# Nanobody replacements against a HEPN domain-containing protein

The target was a HEPN domain-containing protein from a Candidatus Aenigmatarchaeota archaeon.

Target sequence: MTIVTQIDTCGKNYQMWKDRALFTNDISQARKALERAFFWLELKSAFVFLHTIEQTKGNDPETKQKLIRAKINLSKKLNEYSKEILREIETS

Starting nanobody, numbered sequentially along the chain: QVQLVESGGGLVQPGGSLRLSCAASGFNFDFTVMYWVRQAPGKGPEWLSHMGLFDGSTKYTDSVKGRFTISRDNAKNTLYLQMNSLKPDDTAVYYCVALDLAAFERQYWGQGTQVTVSS

Predicted structure:
């Protein structure tokens, strides 16, 4: 799986959740779908940022630190999102 | 097509050990959370453990902390649950579950594997 494929997946999921929000009649479901859409948009941005840093191919300490921080941020977003969904499953 | 195949269950004496395996296929594994659930007779399902995506972090329910260890082999797309110091209360059907974040949070369940802890 390439990072370009991961970016594309994020974009597709953003559109799918946004469309669900626009076509639902239930305000609660629409709000949840928009929150999901925003998550996928934020995740896409994090992958794009990571890709941009990787494309510089710098070996200097500043570039290496930016790469580490970008990966940590991506991991945090993904794991916070998955924990929230798992919590919802546990309480339903 | 999505497939989850659990294995490694069986009969074991108290204090014994088992390792459960879950072979997975048909997912986008970059965005799929895999986890273990068990269901004991007369009880509802109990979430046990999962691994964080990307960073390999682990989380456990209190009743299994220190005794069970979750791990994953990404090359084989296989999730494991190492179960040590087994007790009669651990008797249950153990399920591997996949939450596909990229497919509207759809859940896929394996068929389960029976674990029986008895003298």
């Amino acid at each position: 799986m390439t990072i370009v494929t991961q970016i594309d997946t994020c974009g597709k999921n953003y559109q799918m959740w946004k469309d669900r929000a626009l076509f639902t009649n239930d305000i609660s479901q629409a709000r949840k779908a928009l929150e999901r859409a925003f998550f996928w948009l934020e995740l896409k941005s994090a992958f794009v940022f990571l890709h941009t840093i990787e494309q510089t191919k710098g070996n200097d300490p500043e570039t290496k630190q930016k790469l580490i921080r970008a990966k940590i941020n991506l991991s945090k977003k993904l794991n916070e999102y998955s924990k929230e969904i798992l919590r919802e499953i546990e309480t339903s | 097509q999505v497939q989850l195949v659990e294995s490694g269950g069986g009969l074991v004496q108290p204090g014994g050990s088992l390792r459960l395996s879950c072979a997975a296929s048909g997912f986008n594994f970059d965005f799929t959370v895999m986890y273990w659930v068990r269901q004991a007779p007369g009880k509802g399902p109990e979430w046990l453990s999962h691994m964080g995506l990307f960073d390999g972090s682990t989380k456990y329910t209190d009743s299994v902390k220190g005794r069970f260890t979750i791990s994953r082999d990404n090359a084989k797309n296989t999730l494991y649950l190492q179960m040590n110091s087994l007790k009669p209360d651990d008797t249950a059907v153990y399920y591997c579950v996949a939450l596909d974040l990229a497919a509207f949070e759809r859940q896929y369940w394996g068929q389960g594997t029976q674990v029986t802890v008895s003298s």

None of these nanobodies was made or assayed, so all structures and binding outcomes are predictions.

## Tyr35 to Ser

Ser replaced the binder's CDR1 residue Tyr35, which had rested against target Leu86. The variant was a far poorer predicted binder than the starting design. It could not be placed reliably on the target, possibly because small, polar Ser left the leucine uncovered.

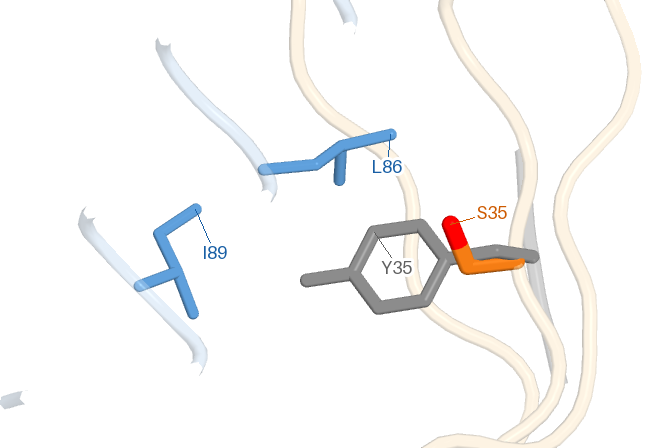
Tyr35 to Ser, overlaid on the earlier pose near target Leu86 and Ile89, with the old side chain gray, the new one orange and target residues blue. Here and below, any dashes link polar atoms that lie close in one sampled model; the text goes by what most predictions agree on, which may be fewer bonds.

## Ser57 to Ala and Ala102 to Leu

Ser57 in CDR2, which grazed target Asn79, became Ala, while Ala102 in CDR3, lightly touching target Thr9, Asn13 and Trp40, became Leu. Together they gave a much poorer predicted binder. No dependable pose emerged. Leu may have been too bulky, but neither replacement was isolated.

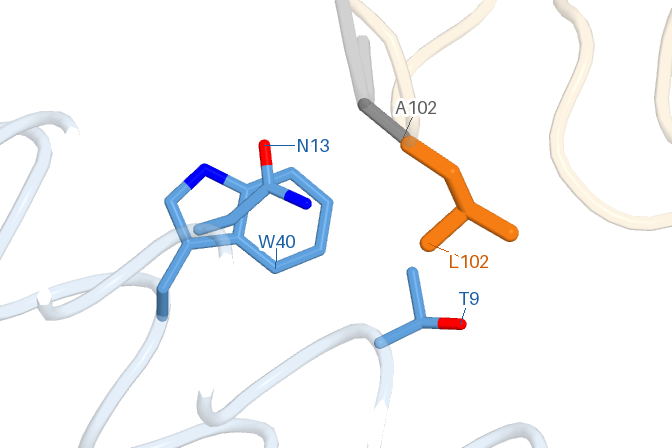
Ala102 to Leu, overlaid on the earlier pose beside target Thr9, Asn13 and Trp40.

## Phe54 to Ile and Asp55 to Tyr

In CDR2, Ile replaced Phe54, which lay against target Ser75 and Leu78, and Tyr replaced Asp55, which hydrogen-bonded to target Asn79. The result was a far poorer predicted binder. Its placement was uncertain, and losing either the Phe ring or the Asp hydrogen bond could have been responsible.

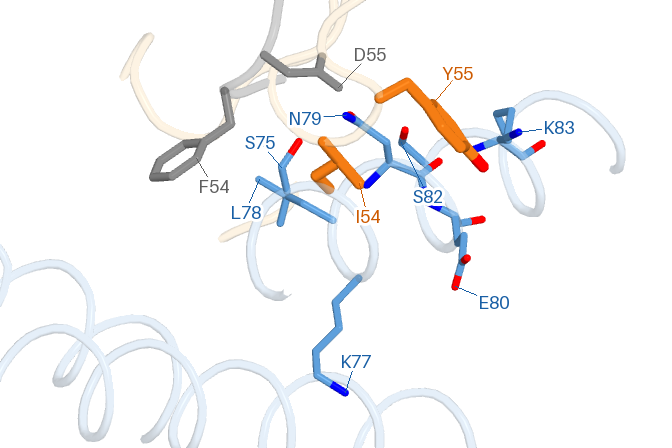
Phe54 to Ile and Asp55 to Tyr, overlaid on the earlier pose near target Ser75, Leu78 and Asn79.

## Tyr35 to Leu

Tyr35, in contact with target Leu86, was changed to Leu. This variant was a better predicted binder and became the current lead. Leu35 kept the contact, while framework Trp47 gained target Ile89 and Asp55 gained target Ser75. Given the Ser result, the position seemed to need hydrophobic bulk, with Leu perhaps fitting more easily than the larger Tyr.

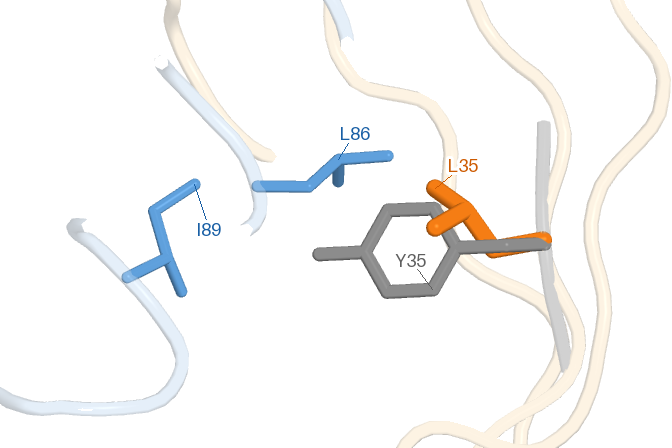
Tyr35 to Leu beside target Leu86 and Ile89.

## Asp30 to Phe and Leu101 to Phe

Phe replaced both Asp30 in CDR1, which touched target Met1 and hydrogen-bonded to Gln6, and Leu101 in CDR3, which sat against target Trp40 and Tyr81. This was a much poorer predicted binder than the current lead.

Phe30 met target Gln6 and Phe47 without the hydrogen bond, and Phe101 added target Ser82 and Ile85. However, binder Phe31, Asp55 and Leu99 lost their packing against target Phe47, Ser75 and Ile85, respectively. The new rings may have displaced neighbors that already covered this surface.

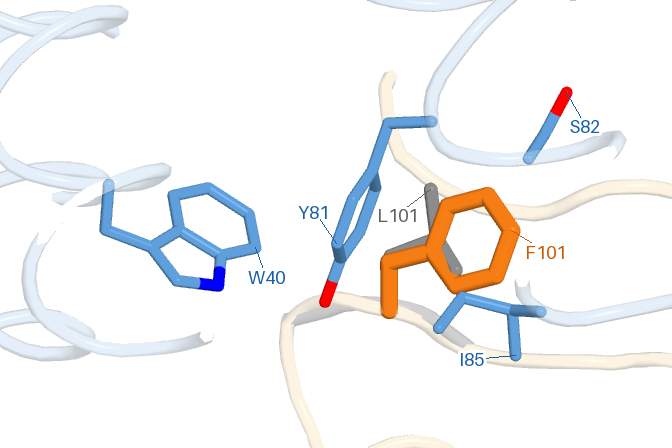
Leu101 to Phe among target Trp40, Tyr81, Ser82 and Ile85.

## Ala102 to Phe

Ala102, just within reach of target Thr9, Asn13 and Trp40, became Phe. That alone made a far poorer predicted binder. The variant had no reliable pose, suggesting that the light contacts of Ala did not mean there was room for a ring.

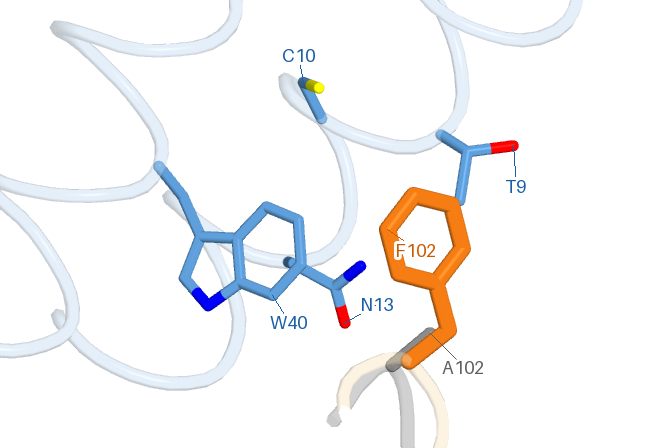
Ala102 to Phe near target Thr9, Cys10, Asn13 and Trp40.

## Glu105 to Leu

Leu replaced CDR3 Glu105, which lay against target Trp17, Arg36 and Ile85, forming a salt bridge with Arg36 and a hydrogen bond to target Tyr81. A much poorer predicted binder resulted. Leu retained only Trp17 and Ile85, while binder Asp55 lost target Ser75 and binder Gln107 lost target Ile89. Hydrophobic contact apparently could not compensate for the missing carboxylate.

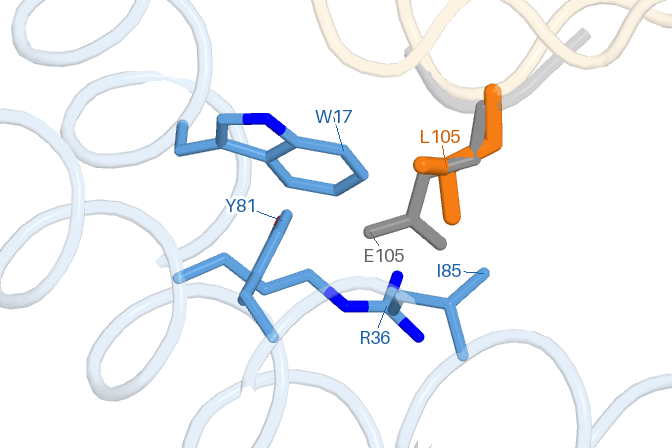
Glu105 to Leu with target Trp17, Arg36, Tyr81 and Ile85.

## Asp30 to Glu and Phe104 to Thr

Asp30, which contacted target Met1 and Gln6, was lengthened to Glu, and CDR3 Phe104, which covered target Met16, Trp17 and Arg20, became Thr. The pair produced a far poorer predicted binder. Its pose was unresolved. Losing the broad ring seemed the likelier cause, though Glu30 could have contributed.

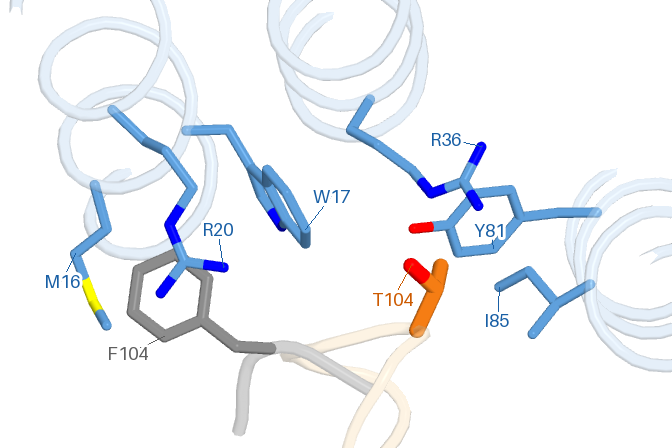
Phe104 to Thr, overlaid on the earlier pose near target Met16, Trp17 and Arg20.

## Asp30 to Ser and Leu53 to Pro

Ser replaced Asp30, next to target Met1 and Gln6. Pro replaced CDR2 Leu53, which touched target Leu78 and made a backbone hydrogen bond to target Asn79. The variant was a better predicted binder, and both replacements joined Leu35 in the current lead.

Ser30 kept the hydrogen bond to Gln6 but left Met1. Pro53 stayed on Leu78 without the backbone bond, and binder Ser57 now hydrogen-bonded to Asn79. A small polar group may have sufficed at position 30 while Pro stiffened CDR2, but their separate contributions were unknown.

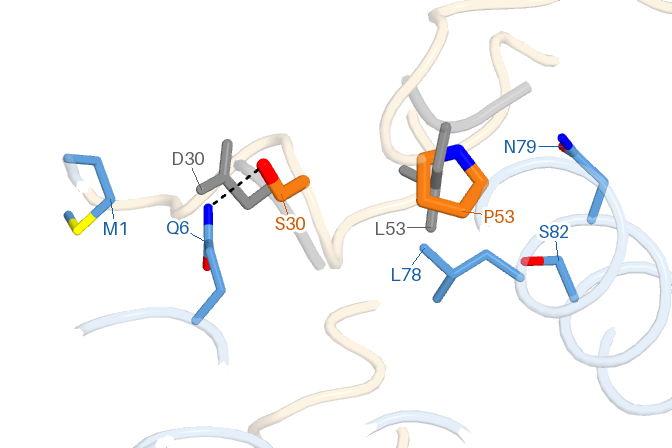
Leu53 to Pro and Asp30 to Ser with target Met1, Gln6, Leu78 and Asn79.

## Phe104 to Val and Glu105 to Pro

Val replaced Phe104, on target Met16, Trp17 and Arg20, and Pro replaced Glu105, the polar partner of target Arg36 and Tyr81. Against the current lead, this was a far poorer predicted binder. No trustworthy pose was found, plausibly because the ring and carboxylate were both gone and Pro constrained the loop.

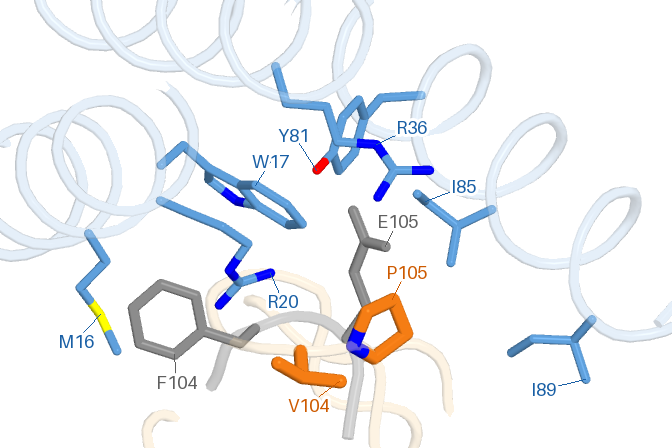
Glu105 to Pro and Phe104 to Val near target Met16, Trp17, Arg20, Arg36 and Tyr81.

## Glu105 to Ile

Glu105, bonded to target Arg36 and Tyr81, was exchanged for Ile. The variant was a much poorer predicted binder. Its placement was uncertain, but Ile, like Leu, could offer neither a salt bridge nor a side-chain hydrogen bond, which probably explained both results.

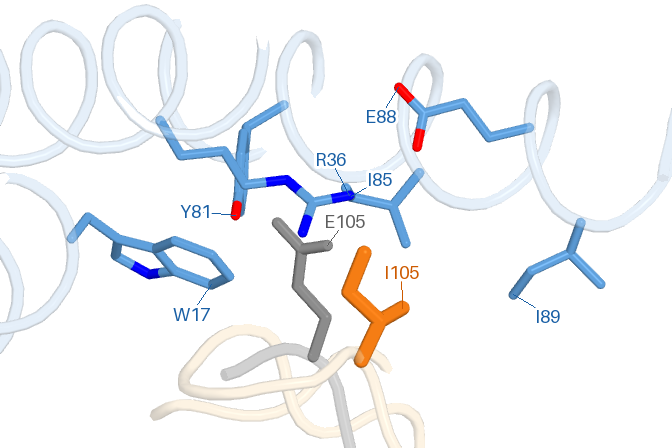
Glu105 to Ile beside target Trp17, Arg36, Tyr81 and Ile85.

## Gly52 to Tyr and Leu101 to Thr

Gly52 in CDR2, which brushed target Asn79, became Tyr, and Leu101, against target Trp40 and Tyr81, became Thr. This combination was a far poorer predicted binder. It lacked a dependable pose. Shorter, more polar Thr may have covered the aromatic residues badly, although its effect was not separated from that of Tyr52.

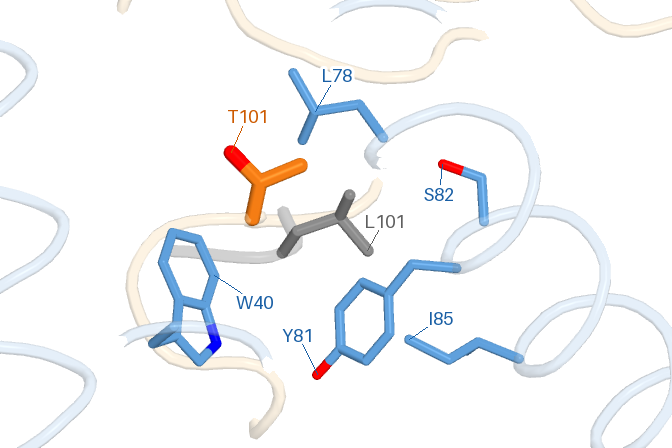
Leu101 to Thr, overlaid on the earlier pose near target Trp40 and Tyr81.

## Leu101 to Asn and Ala102 to Leu

Asn replaced Leu101, on target Trp40 and Tyr81, and Leu replaced Ala102, whose backbone hydrogen-bonded to target Asn13 in the current lead. The outcome was a much poorer predicted binder. It could not be positioned with confidence, perhaps owing to an amide on a hydrophobic patch, crowding at position 102, or both.

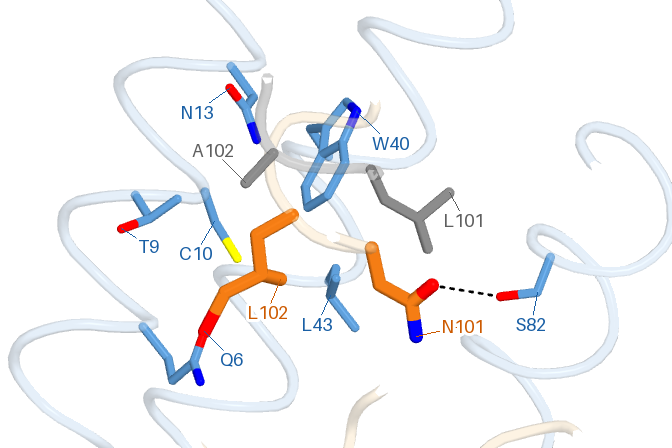
Leu101 to Asn and Ala102 to Leu near target Thr9, Asn13 and Trp40.

## Pro53 to Asn and Phe104 to Trp

Pro53, resting on target Leu78, became Asn, while Phe104, spanning target Met16, Trp17 and Arg20, became Trp. These replacements made a far poorer predicted binder. Asn53 had no consistent target contact, and Trp104 kept Met16 and Trp17 but missed Arg20. Either loss could have mattered.

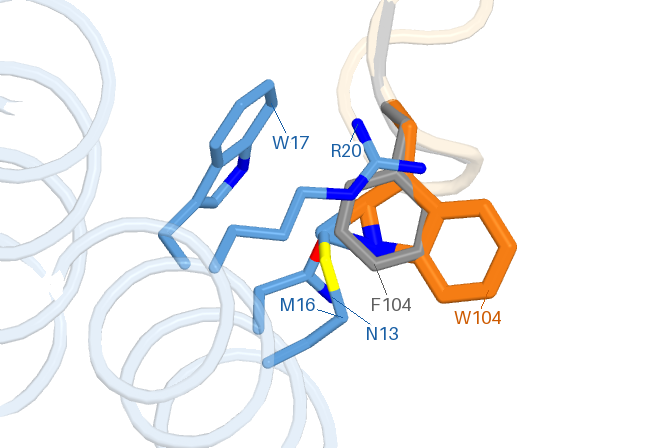
Phe104 to Trp with target Asn13, Met16, Trp17 and Arg20.

## Gly52 to Tyr and Leu99 to Val

Tyr replaced Gly52, which skimmed target Asn79, and Val replaced CDR3 Leu99, which contacted target Ile85, Leu86 and Ile89. A better predicted binder resulted, and the current lead took on both replacements.

Tyr52 lay along target Asn79, Ser82 and Lys83, while Val99 kept only Ile89. Binder Val33, Leu101 and Ala102 gained packing against target Leu86, Ile85 and Trp40, respectively, although Pro53 left target Leu78. Tyr may have filled unused space while the smaller Val let its neighbors settle closer, but neither was tried alone. The result also pointed to Thr101 as the likelier problem in the earlier Tyr52 variant.

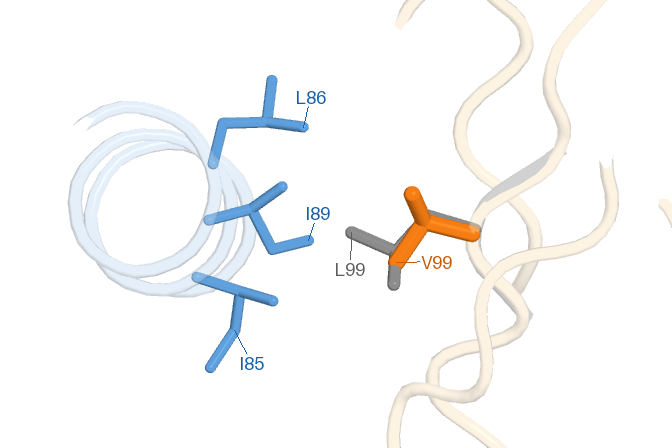
Leu99 to Val beside target Ile85, Leu86 and Ile89.

## Leu101 to Phe and Phe104 to Leu

Leu101, now on target Trp40, Tyr81 and Ile85, became Phe, and Phe104, on target Met16, Trp17 and Arg20, became Leu. The swap gave a much poorer predicted binder.

Phe101 added target Ser82, but Leu104 held only Trp17. Despite some new packing elsewhere, binder Phe31 lost target Leu43, and the hydrogen bonds from Asp55 to target Asn79 and from Ala102 to target Asn13 disappeared. Moving bulk within CDR3 may have shifted the whole interface.

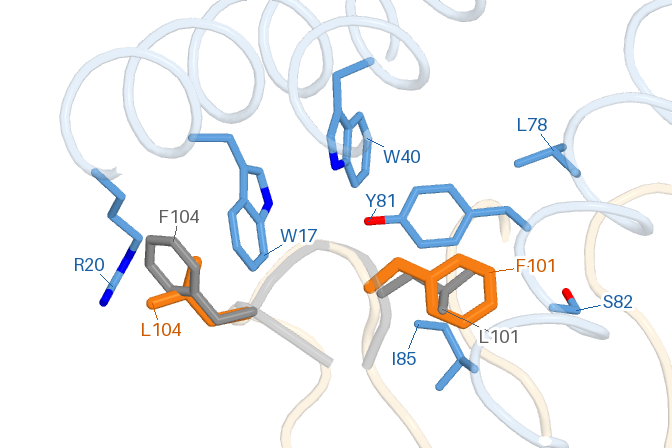
Leu101 to Phe and Phe104 to Leu among target Trp17, Arg20, Trp40, Tyr81 and Ser82.

## Final design and target preferences

The best design carried Asp30 to Ser, Tyr35 to Leu, Gly52 to Tyr, Leu53 to Pro and Leu99 to Val. It was a far better predicted binder than the start, with a confidently modelled interface.

Final sequence: QVQLVESGGGLVQPGGSLRLSCAASGFNFSFTVMLWVRQAPGKGPEWLSHMYPFDGSTKYTDSVKGRFTISRDNAKNTLYLQMNSLKPDDTAVYYCVAVDLAAFERQYWGQGTQVTVSS

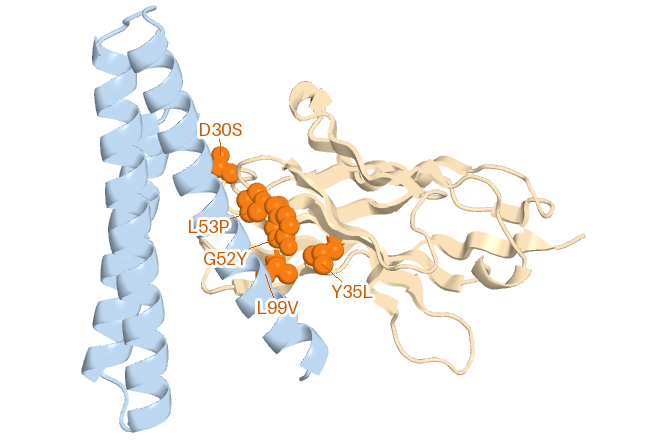
The final complex, with the target pale blue, the binder pale orange and side chains differing from the start as orange spheres.

The predictions favored hydrophobic coverage of the target's helices. Binder Phe31 and Phe54 supplied broad aromatic contacts, and Tyr52 covered target Asn79, Ser82 and Lys83. Binder Val33, Leu35, Trp47, His50 and Val99 gathered around target Leu86 and Ile89, with Leu the best residue tried at position 35. Small polar side chains at binder positions 30 and 55 hydrogen-bonded to target Gln6 and Asn79.

In CDR3, the predictions favored Leu101 against target Trp40 and Tyr81, a small Ala102, Phe104 across target Met16, Trp17 and Arg20, and acidic Glu105 paired with target Arg36 and Tyr81. They argued most directly against Ser at binder position 35, a ring at 102 and hydrophobic residues at 105. Replacing Leu101 or Phe104 was also consistently disfavored, though only ever tried alongside another replacement.